# Shaping a nanobody against an Acidovorax globin

The starting design is a 116-residue nanobody (VHH) whose three binding loops, CDR1 to CDR3, meet a globin from an unclassified Acidovorax.

Target: MPGGPVAAGLRGPAPAGLYQALGEQEGIARLMDDLVERAVKDPRIGPIFQESFKQTKPQALKDSLTAQICLLAGGPCEYDGVDMQSAHMNMKIDKSHFNALVELLQDAMDARRIPFTQQNRLLALLAPMHRDIITVR

Starting binder: EVQLQASGGGLVQAGGSLRLSCAASRSFLFPFSSGWYRQAPGKQRELVASISMNGRTKYPDSVKGRFAISRDNAENTVYLQMNSLKPEDTAVYYCNTEYFFNQSFWGQGTQVTVSS

A model of the two together, with the target as the first chain:
């Protein structure tokens, strides 16, 4: 895979040390637990999560998010949308929802004492998705 | 509005091949998963191929060995190569792509008809 799709996006540039800085799979899972707890209580984004939970158990969403963050951070996790598709049915997120999620993620990372520099590395990986999500709206 | 457009369908004789393409209206840099699904009249939509962010592919037994999913990140396009087609493969084929928070984007379908 040198020089192929991996070099262009999936593996390069791999964010050296970010997976470990987030606490590896277990740490990322705890971070996602915290994020989802904050999100369901937040008036800006909570209704979207509560609507999703009518059809999906919260743990299934947490597991999916853990896999996604793990992969973004260069970890060894796998994400197979097929097996998790029912857990994430068509959550419609606009710009304000995404901004709220970023704020809550920062709060969760602060609460878990993740250094600010590592928080920013993770947020930089999410930024391109903000543009793609917003264009749906 | 971001949309996925599936194309490449058509009428083909049993045993033939088709290559489907799924192109996004805007660039998707890091999809967590892309897949192809099909739906025959009166049946539920079913998965026929998926490819994960790290390149791992999955297929149901009904198409394994005959269908191959691939992607071209430079062209922001996902392909489905369908070989050894059977009348049972007749369906509308849809593609999807999943992003963070499993935002799912679905294409309009492309008809594949396999005659005996």

Numbering is sequential along each chain, not an antibody scheme. All structures and outcomes come from comparing computer predictions, with nothing measured.

In CDR1, Phe32 rests on target Gln68, Leu71, Leu72, Tyr79 and Met129. In CDR2, Arg56 and Lys58 form salt bridges with target Glu78 and Asp80. In CDR3, Phe100 and Phe101 lie against largely nonpolar surfaces, including target Ile69, Leu126 and Leu65. Each candidate alters the current lead, the best design so far.

## Candidate 1

Problem: Should N54R bind the target worse than the starting design?

Solution: No, it is predicted to bind better and becomes the current lead. In CDR2, Asn54 only grazes target Cys77 and Glu78. Arg54 lies against target Leu71, Pro76 and Glu78 and hydrogen-bonds to the backbone of Gly75 and Cys77. Its reach and positive charge probably suit this acidic loop, although the binder's Arg56 loses its salt bridge.

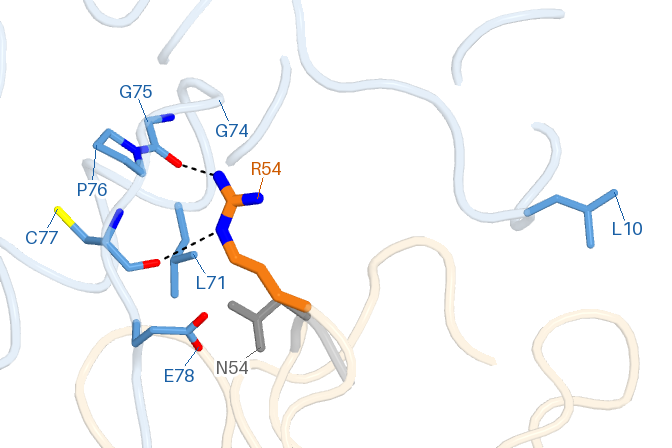
N54R near target Leu71, Pro76 and Glu78, with the old side chain gray, the new one orange and target residues blue. Here and below, any dashes link polar atoms that lie close in one sampled model; the discussion ignores those that don't recur across predictions.

## Candidate 2

Problem: How does F32H/F101Y fare against the current lead?

Solution: It fares far worse in the prediction and is dropped. Phe32 had covered target Leu71, Leu72 and Tyr79, and Phe101 target Leu65, Ile93 and Leu101. Polar groups may suit these greasy surfaces poorly, but no reliable pose emerges, and neither change can be singled out.

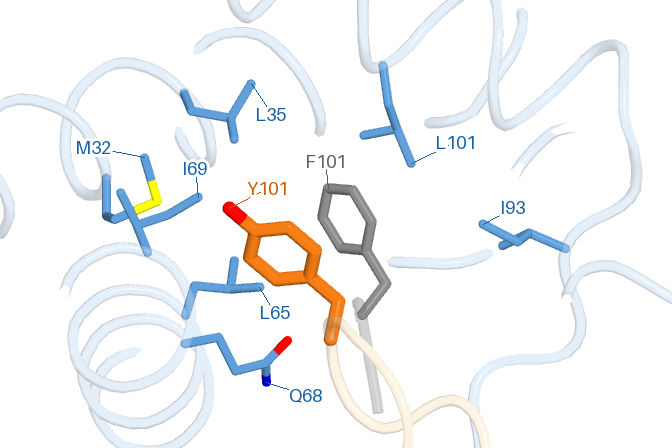
F101Y overlaid on the lead's pose, near target Leu65, Gln68, Ile93 and Leu101.

## Candidate 3

Problem: With Y99M/Q103M, is predicted binding increased, decreased or unchanged?

Solution: Decreased, so the lead stays. In CDR3, Tyr99 had touched target Ile133, and Gln103 target Ile93. The methionines remove an aromatic ring and an amide, but the model cannot place this binder confidently, leaving the cause open.

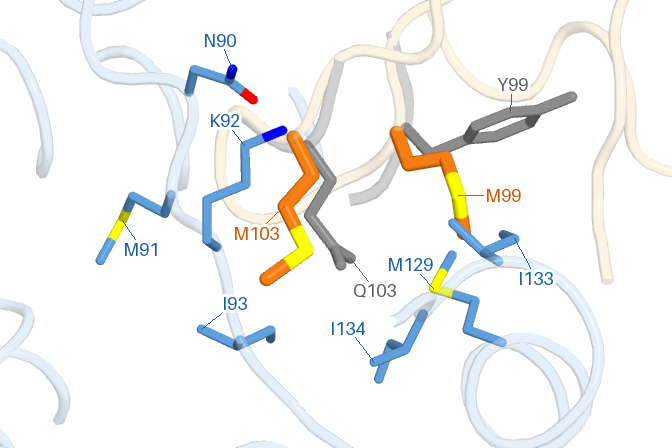
Y99M/Q103M overlaid on the lead's pose, near target Asn90, Ile93, Met129 and Ile133.

## Candidate 4

Problem: Does S33L/F101L strengthen binding?

Solution: Yes, predicted binding strengthens, and both changes join the lead. Leu33 in CDR1 offers target Tyr79 a greasier partner than serine did. The binder's new Leu101 gives up target Ile93 but keeps target Leu65, Leu101 and a backbone hydrogen bond to Gln68. The binder shifts, restoring its Arg56 salt bridge to target Glu78, so the gain may reflect the overall fit.

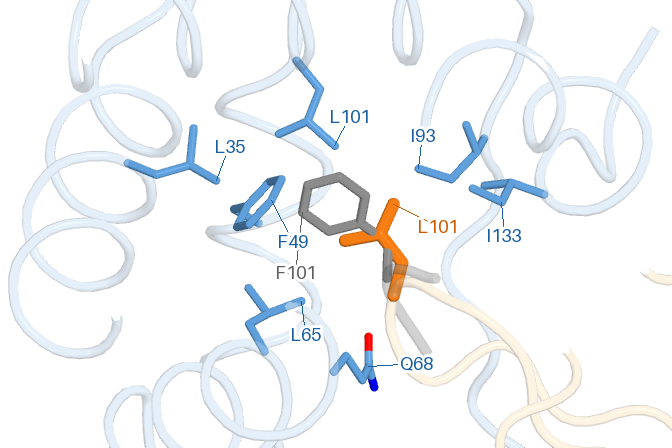
F101L near target Leu65, Gln68, Ile93 and Leu101.

## Candidate 5

Problem: Should F32L/L101V bind worse than the current lead?

Solution: Yes, the model expects weaker binding, and the pair is discarded. Leu32 keeps target Gln68 and Tyr79 but misses Leu71 and Leu72. Val101 trades target Leu65 for Ile133. Both replacements are nonpolar but smaller, suggesting that reach matters at one or both sites.

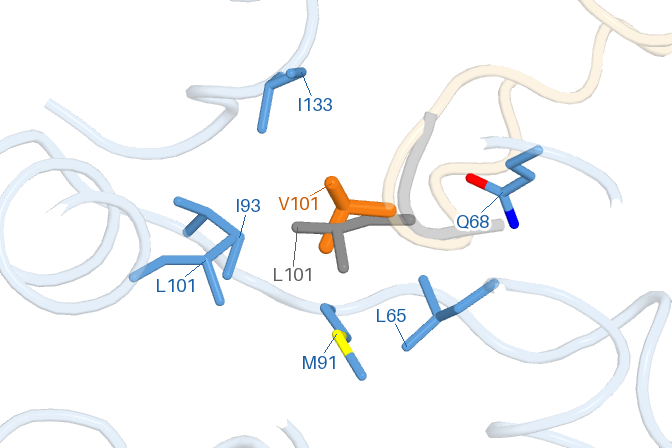
L101V near target Leu65, Gln68, Leu101 and Ile133.

## Candidate 6

Problem: How does Q103L compare with the current lead?

Solution: Its predicted binding is far worse, so glutamine stays. Gln103 had touched target Asn90 and hydrogen-bonded to the backbone of Met91 and Ile133. Leucine cannot make those bonds and meets only target Ile93. It may offer too little packing in exchange, and binder Val2, Phe30 and Glu98 also lose contacts.

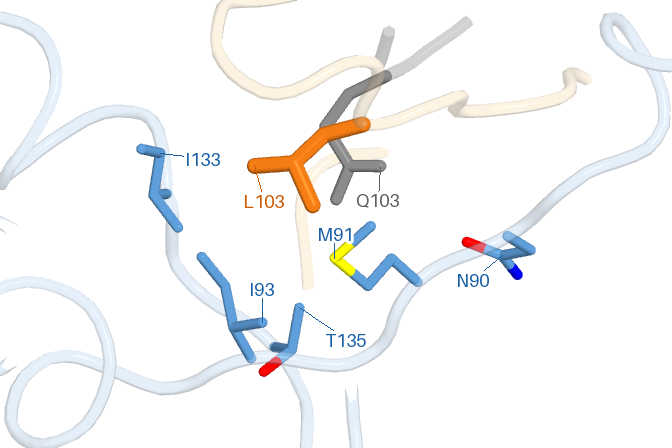
Q103L near target Asn90, Met91, Ile93 and Ile133.

## Candidate 7

Problem: Does S52R/Q103P increase, decrease or preserve predicted binding?

Solution: It decreases it sharply and is set aside. In CDR2, Arg52 turns a glancing contact with target Glu78 into a salt bridge and also reaches Tyr79 and Asp80. Pro103 loses glutamine's hydrogen bonds, merely brushing target Met89 and Met91, and the binder moves. Proline may distort CDR3, though the changes are not tested separately.

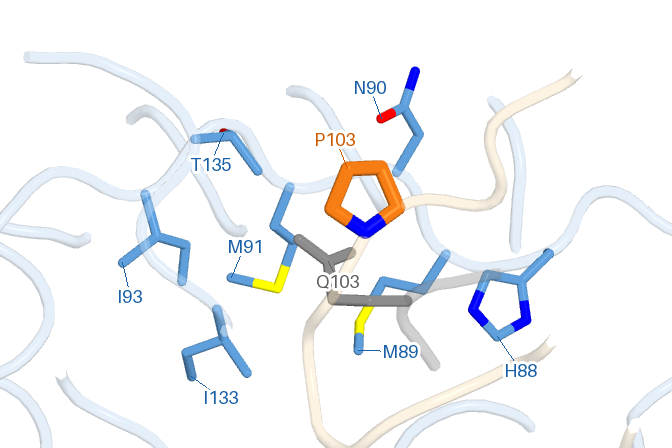
Q103P near target Met89, Asn90, Met91 and Ile133.

## Candidate 8

Problem: Does R26N/K58Y make binding stronger?

Solution: No, predicted binding stays about the same, and the lead is kept. Asn26 in CDR1, like the arginine before it, hardly touches the target. Tyr58 exchanges a salt bridge with target Asp80 for packing on Val82. Gains and losses may balance.

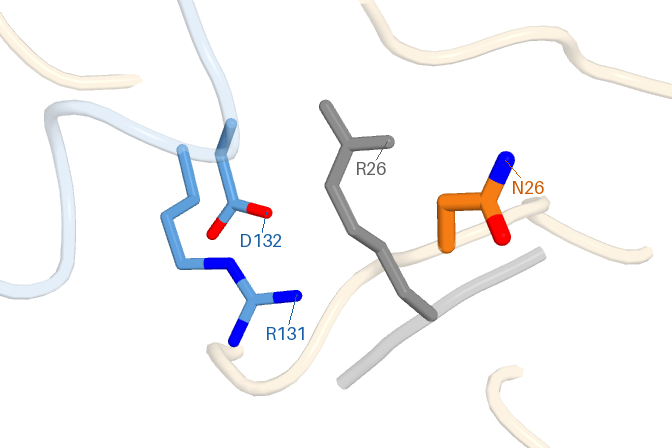
R26N near target Arg131 and Asp132.

## Candidate 9

Problem: Is L29I/F100V expected to bind worse than the current lead?

Solution: Yes, far worse, and it is not kept. Phe100 had spanned target Leu65, Gln68, Ile69, Leu126, Met129 and Ile133, whereas Val100 reaches only Met129. In CDR1, residue 29 moves from target Pro128 to Asp132 as the binder shifts. An underfilled pocket between the helices is the likelier cause, though unproven.

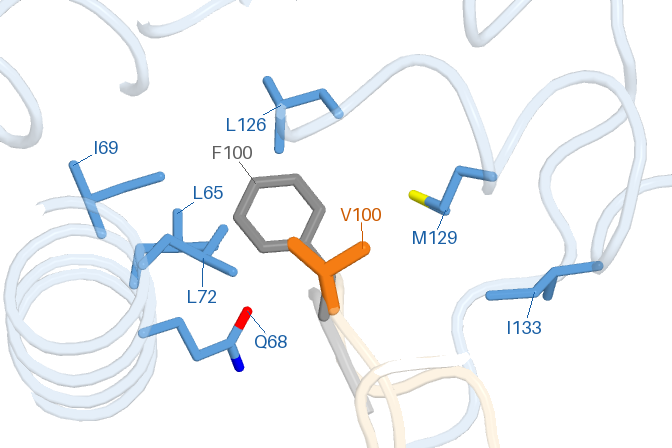
F100V near target Leu65, Ile69, Leu126 and Met129.

## Candidate 10

Problem: How does Y99D fare against the current lead?

Solution: Far worse, by prediction, so tyrosine remains. Tyr99 had lain against target Met129, Asp132 and Ile133 and hydrogen-bonded to Asp132. The variant has no dependable pose. Aspartate plausibly costs the ring's packing while bringing a negative charge near another.

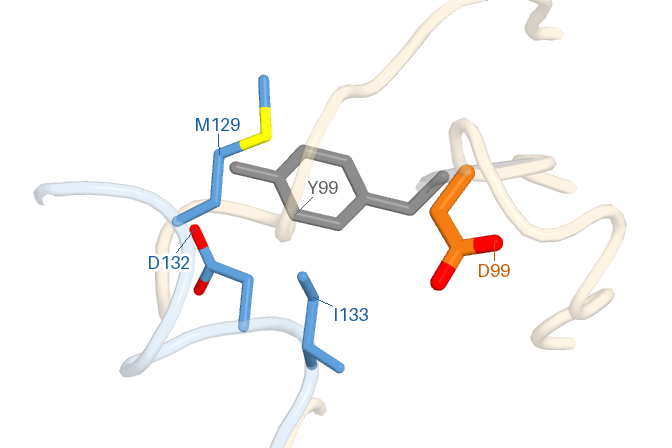
Y99D overlaid on the lead's pose, near target Met129, Asp132 and Ile133.

## Candidate 11

Problem: Under F30Y/Q103N, does predicted binding rise, fall or hold?

Solution: It roughly holds, and the lead stands. In CDR1, Tyr30 keeps target Leu72 and Met129 while swapping Leu125 for Leu10. The shorter Asn103 retains the hydrogen bond to the target's Met91 backbone but loses the one to Ile133. These conservative changes seem to preserve enough of the interface.

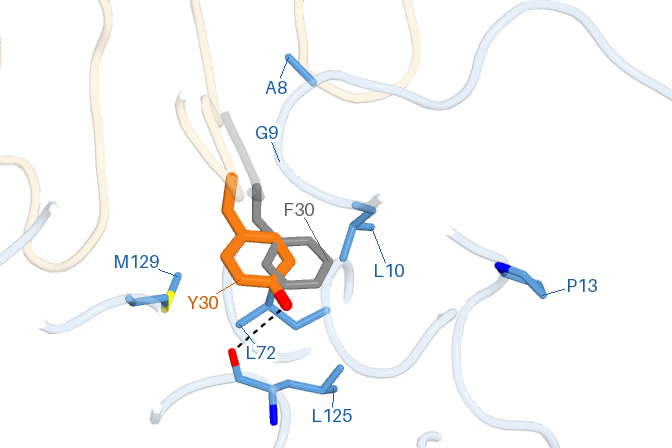
F30Y near target Leu10, Leu72, Leu125 and Met129.

## Candidate 12

Problem: Does E98Y/F100Q strengthen binding?

Solution: No, predicted binding is much weaker, and both changes are dropped. In CDR3, Glu98 had hydrogen-bonded to target Tyr79 and the Val82 backbone, while Phe100 filled its nonpolar pocket. Glutamine probably suits that pocket badly and tyrosine may crowd its site, but without a trustworthy pose both ideas remain tentative.

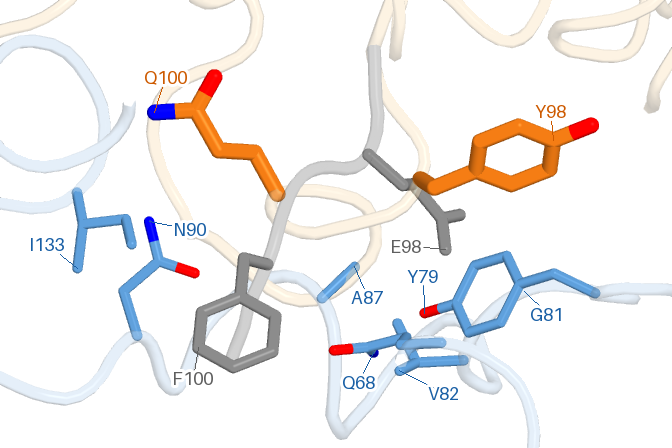
E98Y/F100Q overlaid on the lead's pose, near target Gln68, Tyr79, Val82 and Ile133.

## Candidate 13

Problem: Should F30V/M53F bind worse than the current lead?

Solution: No, it should bind better according to the model, and it becomes the lead. Val30 leaves target Leu72, Leu125 and Met129 for Leu126. In CDR2, Phe53 keeps methionine's contact with target Leu71 and adds Arg11 and Leu72. The binder resettles, bringing its Phe28 against target Ile93, Asp94 and Lys95. Shrinking one side chain while enlarging another may allow a better fit.

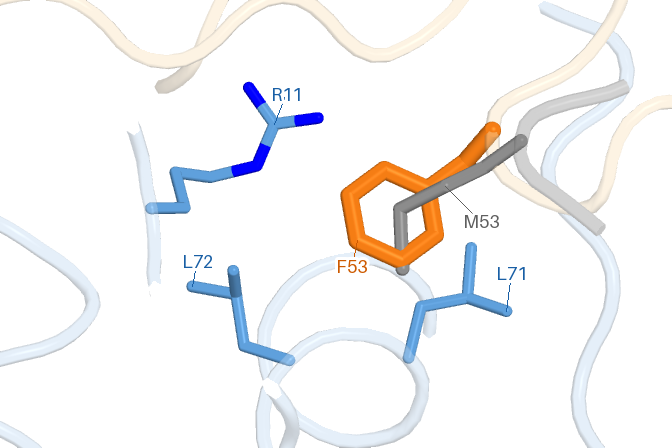
M53F near target Arg11, Leu71 and Leu72.

## Candidate 14

Problem: How does F32Q/R56N compare with the current lead?

Solution: It is predicted to fare far worse and is discarded. Gln32 loses target Leu71 and Leu72, as leucine did here. Asn56 replaces a salt bridge to target Glu78 with a hydrogen bond, and binder Arg54 also loses a bridge to Glu78 as the pose shifts. Reduced packing and charge pairing could both contribute.

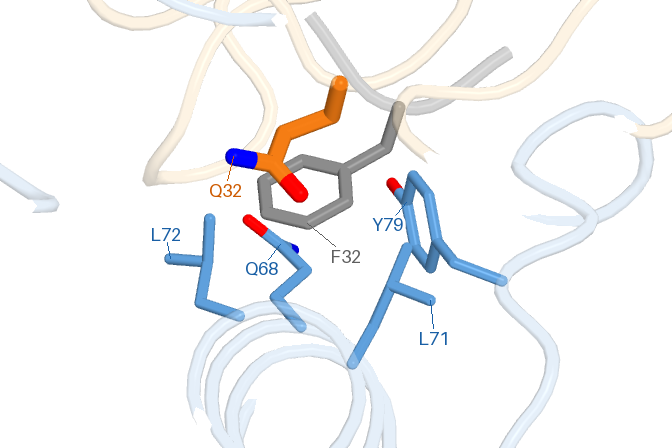
F32Q near target Gln68, Leu71, Leu72 and Tyr79.

## Candidate 15

Problem: With E98V/Q103I, is predicted binding increased, decreased or unchanged?

Solution: Increased, and both changes are kept. Val98 gives up glutamate's hydrogen bonds and rests on target Tyr79. Gln103 had by now only skimmed target Met91 and Ile93, whereas Ile103 packs against Asn90, Ile133 and Thr135. The binder shifts again, and its Phe28 loses its recent contacts. The contrast with Q103L may reflect side-chain shape, the altered lead or the accompanying valine.

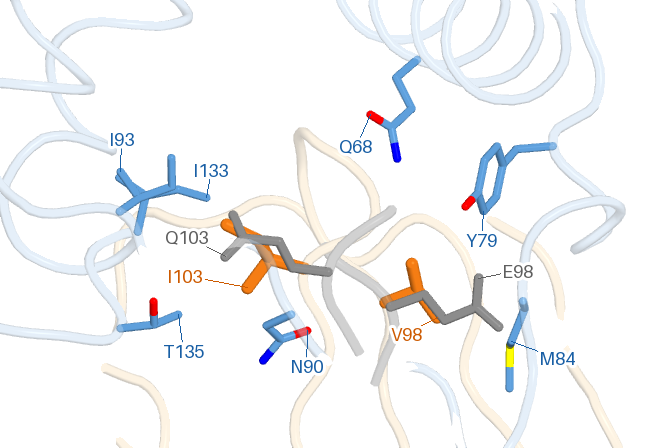
E98V/Q103I near target Tyr79, Asn90, Ile133 and Thr135.

## The resulting design

Candidate 15 is the best overall. It carries F30V/S33L/M53F/N54R/E98V/F101L/Q103I, has a confidently modelled interface and is predicted to bind far better than the start.

Final binder: EVQLQASGGGLVQAGGSLRLSCAASRSFLVPFLSGWYRQAPGKQRELVASISFRGRTKYPDSVKGRFAISRDNAENTVYLQMNSLKPEDTAVYYCNTVYFLNISFWGQGTQVTVSS

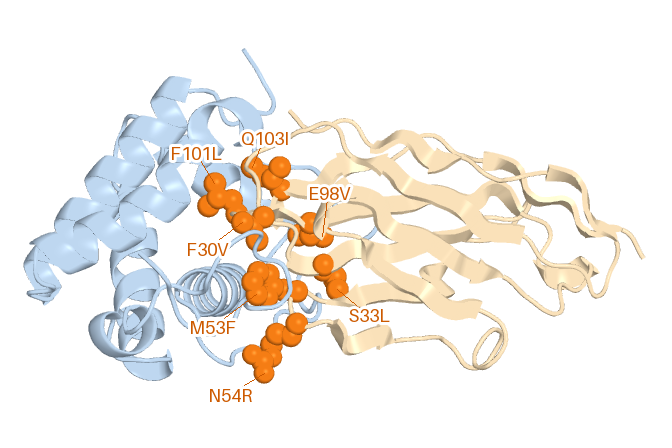
The final complex, with the target pale blue, the binder pale orange and side chains that differ from the start as orange spheres.

## What this target wants

The predictions favor large aromatic side chains at two binder positions: Phe32 against target Leu71, Leu72 and Tyr79, and Phe100 among target Leu65, Ile69, Leu126 and Met129. Every candidate replacing either fares worse, though always with a second change. They also favor keeping Tyr99, and leucine at 101, whose backbone bonds to target Gln68.

Around this core, nonpolar Val30, Leu33, Phe53, Val98 and Ile103 are favored, each as part of a pair. The target loop bearing Glu78 and Asp80 suits long, positive side chains: Arg54, the one gain isolated to a single change, along with Arg56 and the apparently replaceable Lys58.

The predictions argue against smaller or polar residues at 32 and 100, and against an acid at 99. Position 103 depends on context: an amide is tolerated and isoleucine is part of a gain, but candidates with leucine, methionine or proline there all lose ground.